The target was a Tox-PAAR-like domain-containing protein from Burkholderiaceae.

Target sequence: MSGVLTTASNVTCGHAGNVSTSSSTKLQVNGAAVLLKSGIAGQSIAGCSTPPASDASGPTAKPCATVASVTGGPATKLQAGGQPVMLDTLAGTTDGMVAKTTPQQLLAGIAGQTKLTAS

Starting minibinder: GEFHFSKVKAPDFFINEGYNTTFSVEVDNIPVTVYFSRKNGKIKVRAKKKGKPTKSLIRKVAKEIKEEVNFDVEKAFLN

Here is the predicted structure of the unmutated complex.
């Protein structure tokens, strides 16, 4: 059993950036709607601490600005709007880069509530 | 008005505390909030309409729960 992510949960990029999540689902916990993949994937990131840098060939580092992919975290036994809800087992990638390498598998979620869990 | 259904079998997810997990829907232009509480052995349904809820409203609410969160409550609601 894992915590269900909501619009009140902390979804981060691993460099102190916060994902701007959204949800219009009808299922809520403490008044905050549960997240679906669509409320995380492609969403903007603010406050990533990676300093931008470049060389003659282009960027060599840039802060995370957008969620690039969601590779894990959907529940198998709970849905909202006919889609799996997202759990604090969230995994994925951003468009951030350090030393010409895009950070991979750094997307994370903290549910911030213990009222609703699922697998 | 409110109605309460006790001893509803919990689905394949876990609700730890009181009425903090809710499902909100509008049925026939009536706002309805469904509150889930495993610890209280109850589902509470609050419809923003005076008077006793009809069997038709109860069935539609159960259908919305089944379609939206895949939790089958119709039999419990109608008994």
């Amino acid at each position: 059993m894992s915590g269900v992510l909501t619009t009140a949960s902390n979804v981060t990029c691993g460099h102190a950036g916060n994902v701007s999540t959204s949800s219009s689902t009808k299922l809520q916990v403490n008044g905050a709607a549960v997240l679906l993949k669509s409320g995380i994937a492609g969403q903007s990131i603010a406050g990533c601490s990676t300093p931008p840098a470049s060389d003659a060939s282009g960027p060599t580092a840039k802060p995370c600005a957008t969620v690039a992919s969601v590779t894990g975290g959907p529940a198998t036994k709970l849905q909202a709007g006919g889609q799996p809800v997202m759990l604090d087992t969230l995994a994925g990638t951003t468009d951030g880069m350090v030393a010409k390498t895009t950070p991979q598998q750094l997307l994370a979620g903290i549910a911030g509530q213990t009222k609703l869990t699922a697998s | 008005g409110e109605f309460h259904f006790s001893k509803v079998k919990a689905p394949d997810f876990f609700i730890n505390e009181g009425y903090n997990t809710t499902f909100s829907v509008e049925v026939d232009n009536i706002p309805v909030t469904v509150y889930f509480s495993r610890k209280n052995g109850k589902i509470k349904v609050r419809a923003k309409k005076k008077g006793k809820p009809t069997k038709s409203l109860i069935r539609k609410v159960a259908k919305e729960i089944k379609e939206e969160v895949n939790f089958d409550v119709e039999k419990a609601f109608l008994n």

Every structure and binding outcome you'll hear about was computed, not measured.

## Variant 1: N20H+N70E

Let's begin in the binder's loops, where N20 made a backbone hydrogen bond with target N30 and leaned on target K115, while N70 grazed target Q79. With N20H+N70E, predicted binding ranked below that of the parent, our best design so far. No reliable pose emerged, so we can't say which swap mattered.

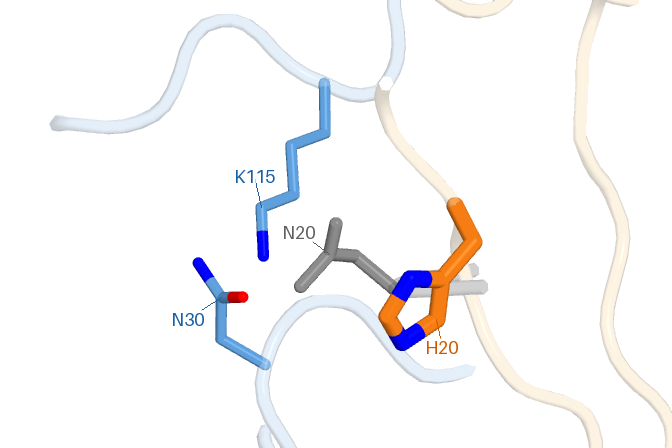
Binder N20H near target N30 and K115, with the old side chain gray, the new one orange and target residues blue. Each close-up shows one of several predicted models, with close polar atoms joined by dashes; the text follows the consensus of the predictions, so the two can differ.

## Variant 2: F14L+E68R

The binder's strand residue F14 brushed target L116, and its helix residue E68 lay against target K26 and hydrogen-bonded to target G81. Note that with F14L+E68R, predicted binding went down sharply. The pose was uncertain, though arginine beside a lysine could plausibly bring repulsion.

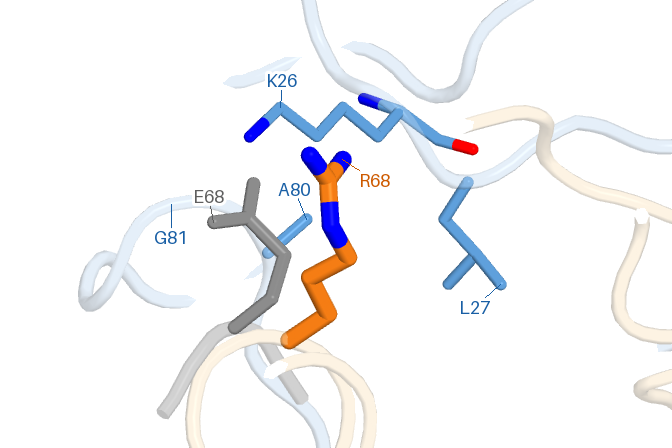
Binder E68R, overlaid on the parent's pose, with target K26, L27, A80 and G81.

## Variant 3: N20W

Here binder N20, next to target N30 and K115, changed alone. Honestly, the N20W mutant looked like a big step backward in the prediction. It couldn't be placed with confidence; perhaps the bulky indole didn't fit at this loop.

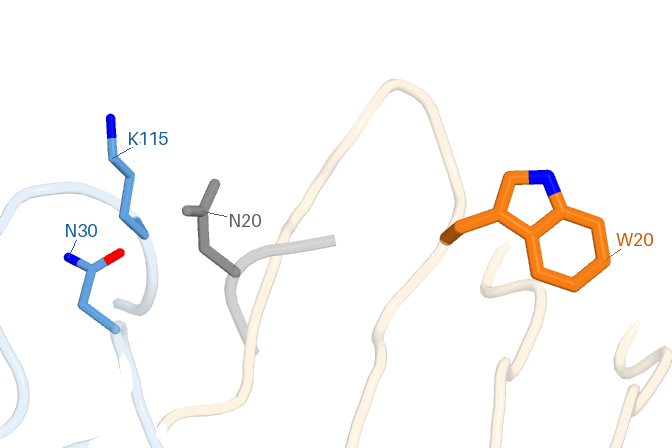
Binder N20W, overlaid on the parent's pose, with target N30 and K115.

## Variant 4: N20Y+S24R

The same loop position changed along with binder S24, whose third-strand backbone paired with target K26. The computed verdict on N20Y+S24R: binding worsened greatly. Without a trustworthy pose, we can only suspect aromatic bulk, or positive charge near that lysine.

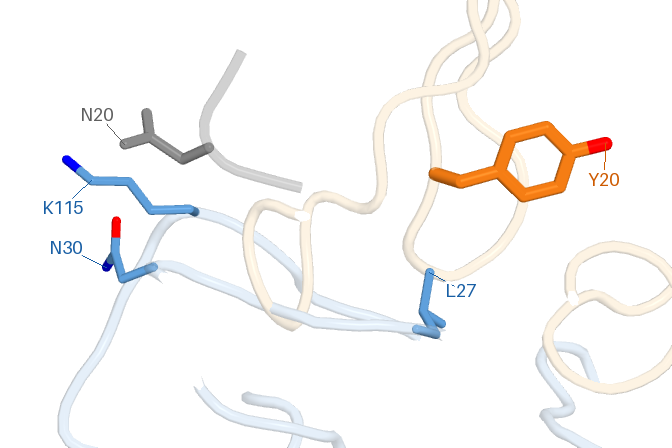
Binder N20Y, overlaid on the parent's pose, with target L27, N30 and K115.

## Variant 5: E64W

On the binder's helix, E64 formed a salt bridge with target K26. Modified through E64W, the binder fell steeply in predicted affinity. Its placement was unresolved, and either the lost charge or the added bulk might be responsible.

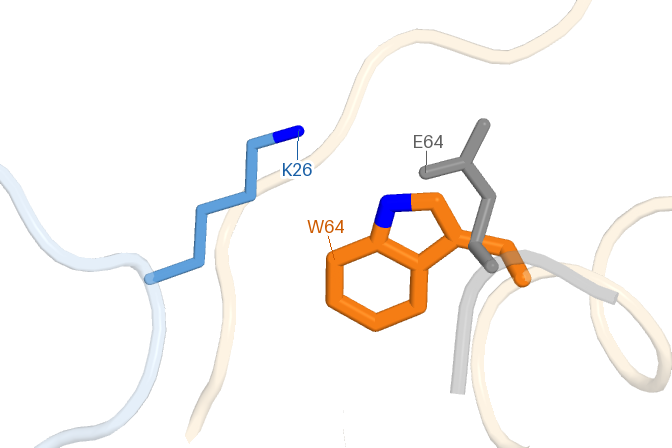
Binder E64W, overlaid on the parent's pose, with target K26.

## Variant 6: T22I

Binder T22, in the third strand, paired backbones with target Q28. With T22I, the design likely ranked below the parent in computed binding. There was no dependable pose, and a backbone contact alone doesn't explain a side-chain preference.

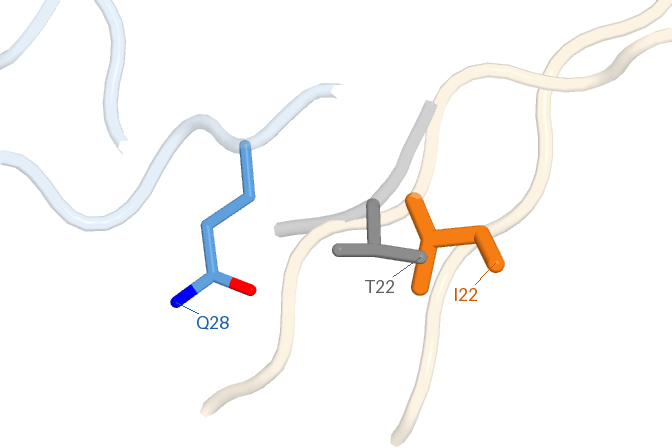
Binder T22I beside target Q28.

## Variant 7: N20P+F23L

Binder N20 bonded to target N30, while third-strand F23 rested on target K26. For N20P+F23L, note that predicted binding stayed about level.

Proline, which has no amide hydrogen, lost the backbone bond and only skimmed target N30. But binder L23 reached target L27 as well as K26, and binder E68 gained a salt bridge to that lysine. Gains and losses may have cancelled, and the parent stayed.

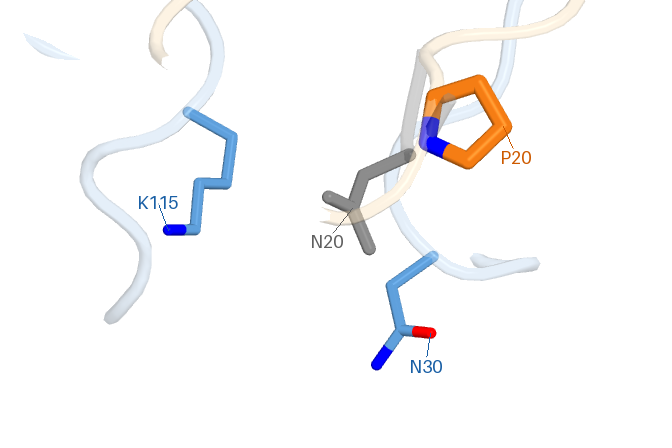
Binder N20P near target N30 and K115.

## Variant 8: T21V

Binder T21, also in the third strand, sat against target L116. Frankly, the T21V mutant looked like an improvement in predicted binding, and it became the parent.

Valine touched both K115 and L116 on the target, although binder E68 stopped packing against target K26. Trading a hydroxyl for a methyl keeps the branched shape that strands like, and probably suited the leucine and the lysine's hydrocarbon stem better.

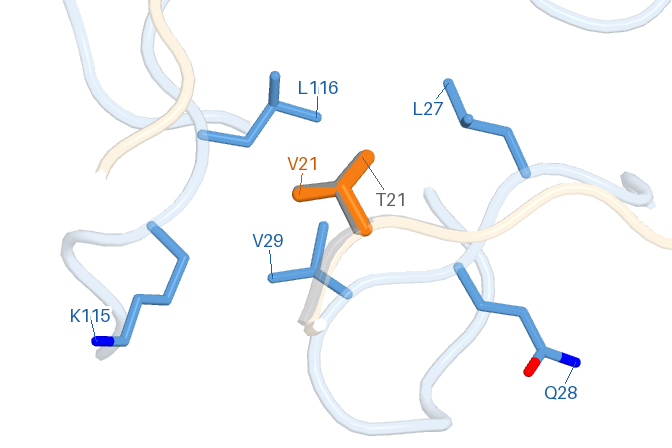
Binder T21V among target L27, Q28, V29, K115 and L116.

## Variant 9: F13V+N20A

In this parent, second-strand F13 contacted target L78, L116 and A118, while binder N20 hydrogen-bonded to target N30 and touched K115. The verdict on F13V+N20A: predicted binding improved greatly, and both swaps were carried forward.

Binder V13 touched only target L78, and A20 kept the backbone bond and the lysine contact. Elsewhere, binder E17 gained a backbone hydrogen bond to target K115, while binder V69 eased off target L27. Smaller side chains may have let the backbones settle, but the contacts don't clearly explain so large a gain, or tell us which swap earned it.

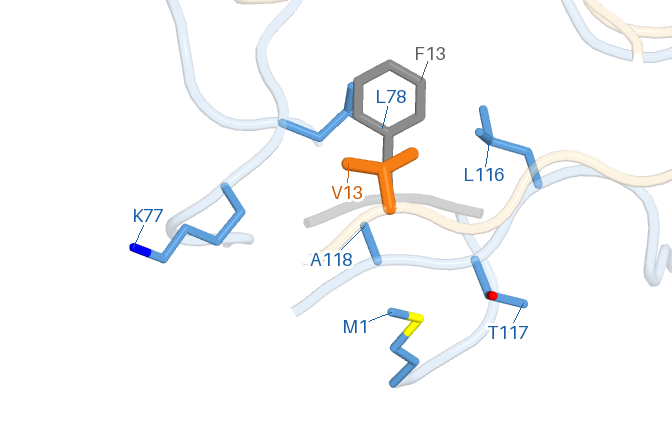
Binder F13V with target residues including L78, L116 and A118.

## Variant 10: E17Y+V69W

The binder's loop residue E17 now had that bond to target K115, and helix residue V69 lay just within reach of target L27, L78 and Q79. Once E17Y+V69W went in, expected affinity fell a long way. No convincing complex came back; either large ring might have crowded the interface.

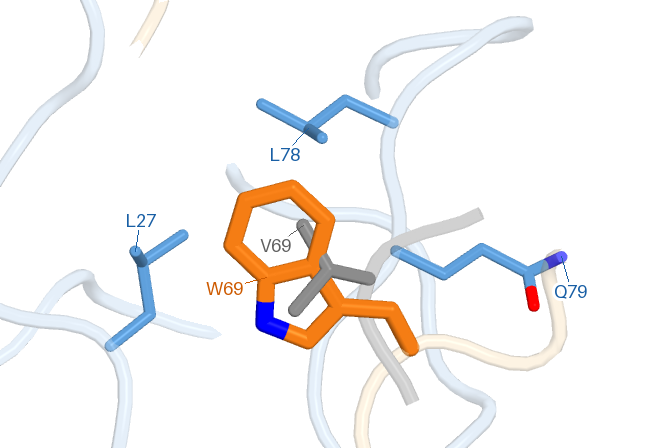
Binder V69W near target L27, L78 and Q79.

## Variant 11: A20T+T22D

Binder A20 and T22 paired with the backbones of target N30 and Q28, respectively. With A20T+T22D, the binder ranked far below the parent in predicted affinity.

D22 held its pairing, but T20 didn't. Binder N16 and E17 lost contacts with target K115, and binder D12 lost its backbone bond to target S119. New contacts, including binder Y19 on target K115 and the E64 salt bridge to target K26, apparently couldn't compensate.

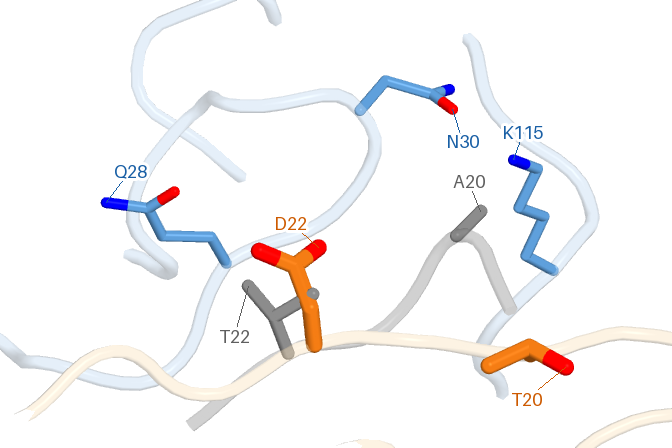
Binder A20T+T22D with target Q28, N30 and K115.

## Variant 12: A20N+F23L

Binder A20 sat by target N30 and K115, and binder F23 against target K26. Note the result for A20N+F23L: predicted binding went up, making this the parent.

The restored asparagine added hydrogen bonds to target N30 and K115, while binder L23 and V69 both picked up target L27. Leucine had made that contact alongside P20 too, so perhaps it paid off once the loop stayed bonded. Neither swap was tested alone.

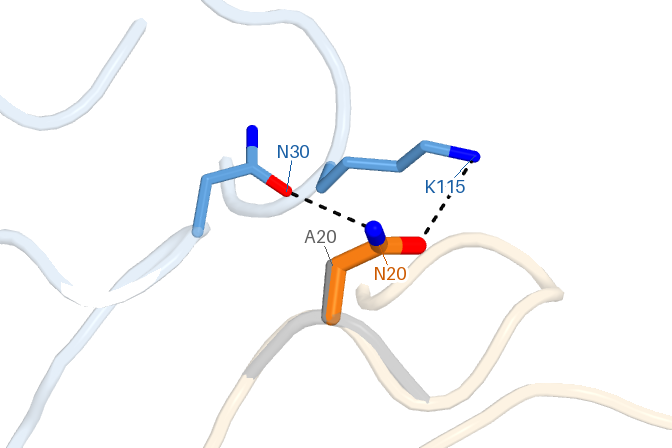
Binder A20N near target N30 and K115.

## Variant 13: I15W+N20M

The binder's second-strand I15 rested on target L116, and its N20 bonded to target N30 and K115. Honestly, I15W+N20M looked like a step backward for modelled binding.

Binder W15 still touched that leucine, but M20 kept only the backbone bond among its hydrogen bonds, and binder D12 let go of target K77 and S119. Those polar losses may account for the drop.

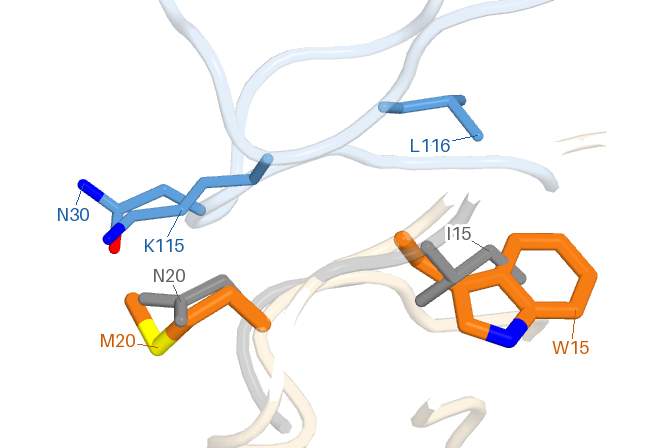
Binder I15W+N20M with target N30, K115 and L116.

## Variant 14: L23Y+S24K

Binder L23 nestled against target K26 and L27, and binder S24 paired with that lysine's backbone. The computed verdict on L23Y+S24K: much weaker binding.

Both positions kept their contacts, yet binder I15 left target L116, and binder E17 and N20 lost bonds to target K115. Added bulk or like charges may have shifted the binder.

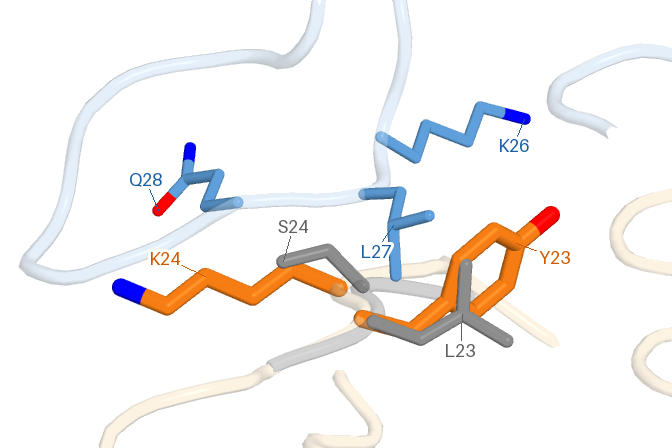
Binder L23Y+S24K with target K26, L27 and Q28.

## Variant 15: D12P+V69R

The binder's loop residue D12 had a salt bridge to target K77 and a backbone bond to target S119, while binder V69 touched target L27. Changed through D12P+V69R, the binder dropped heavily in predicted affinity. The pose was unreliable, but proline might distort the loop, and arginine seems a poor partner for leucine.

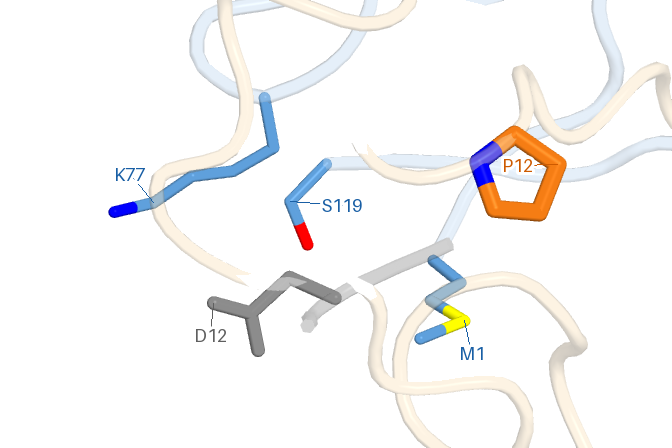
Binder D12P, overlaid on the parent's pose, with target M1, K77 and S119.

## Variant 16: D12M+F14S

Binder D12, on target K77 and S119, changed together with binder F14, which touched target M1 and paired with target T117. With D12M+F14S, predicted binding ranked alongside the parent, which was retained.

The salt bridge, the ring contact and some contacts with target K115 disappeared. Both positions kept their backbone bonds, though, and binder M12 lay against target K77 and S119, which may have offset the losses.

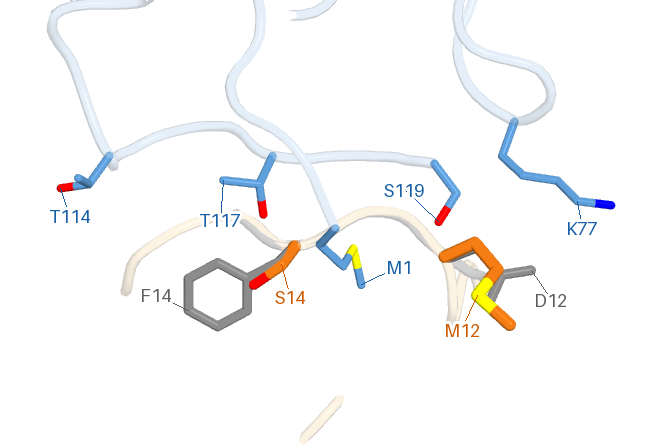
Binder D12M+F14S with target M1, K77, T114, T117 and S119.

## The overall best

Variant 12 ranked best, far above the start in predicted binding. It carried F13V+T21V+F23L, with position 20 back at asparagine.

Final sequence: GEFHFSKVKAPDVFINEGYNVTLSVEVDNIPVTVYFSRKNGKIKVRAKKKGKPTKSLIRKVAKEIKEEVNFDVEKAFLN

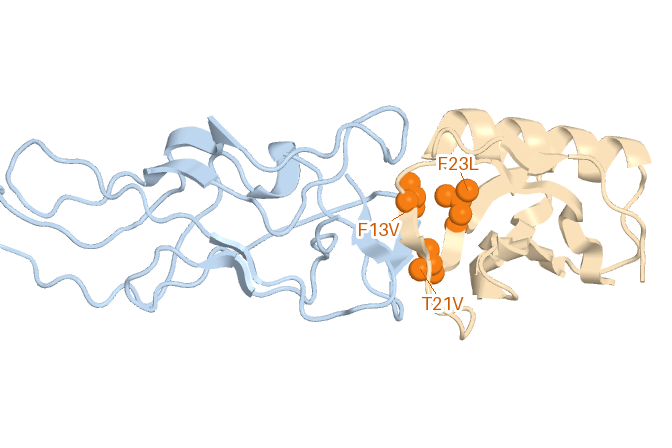
The final complex, with the target pale blue, the binder pale orange and side chains that differ from the start as orange spheres.

So what does this target want? The predictions favored backbone pairing along two stretches: binder 12, 14 and 16 with target S119, T117 and K115, and binder 20, 22 and 24 with target N30, Q28 and K26.

They favored modest aliphatic side chains at binder 13, 15, 21, 23 and 69, facing target L78, L116 and L27, though only valine at 21 was credited on its own. Asparagine or alanine suited binder 20, threonine beat isoleucine at 22, and the helix glutamates near target K26 seemed worth keeping.

As for what to avoid, the predictions went against tryptophan at binder 20 or 64. Less certainly, since those swaps came in pairs, they also disfavored large rings at 15, 17, 23 and 69, and positive charge at 24, 68 and 69.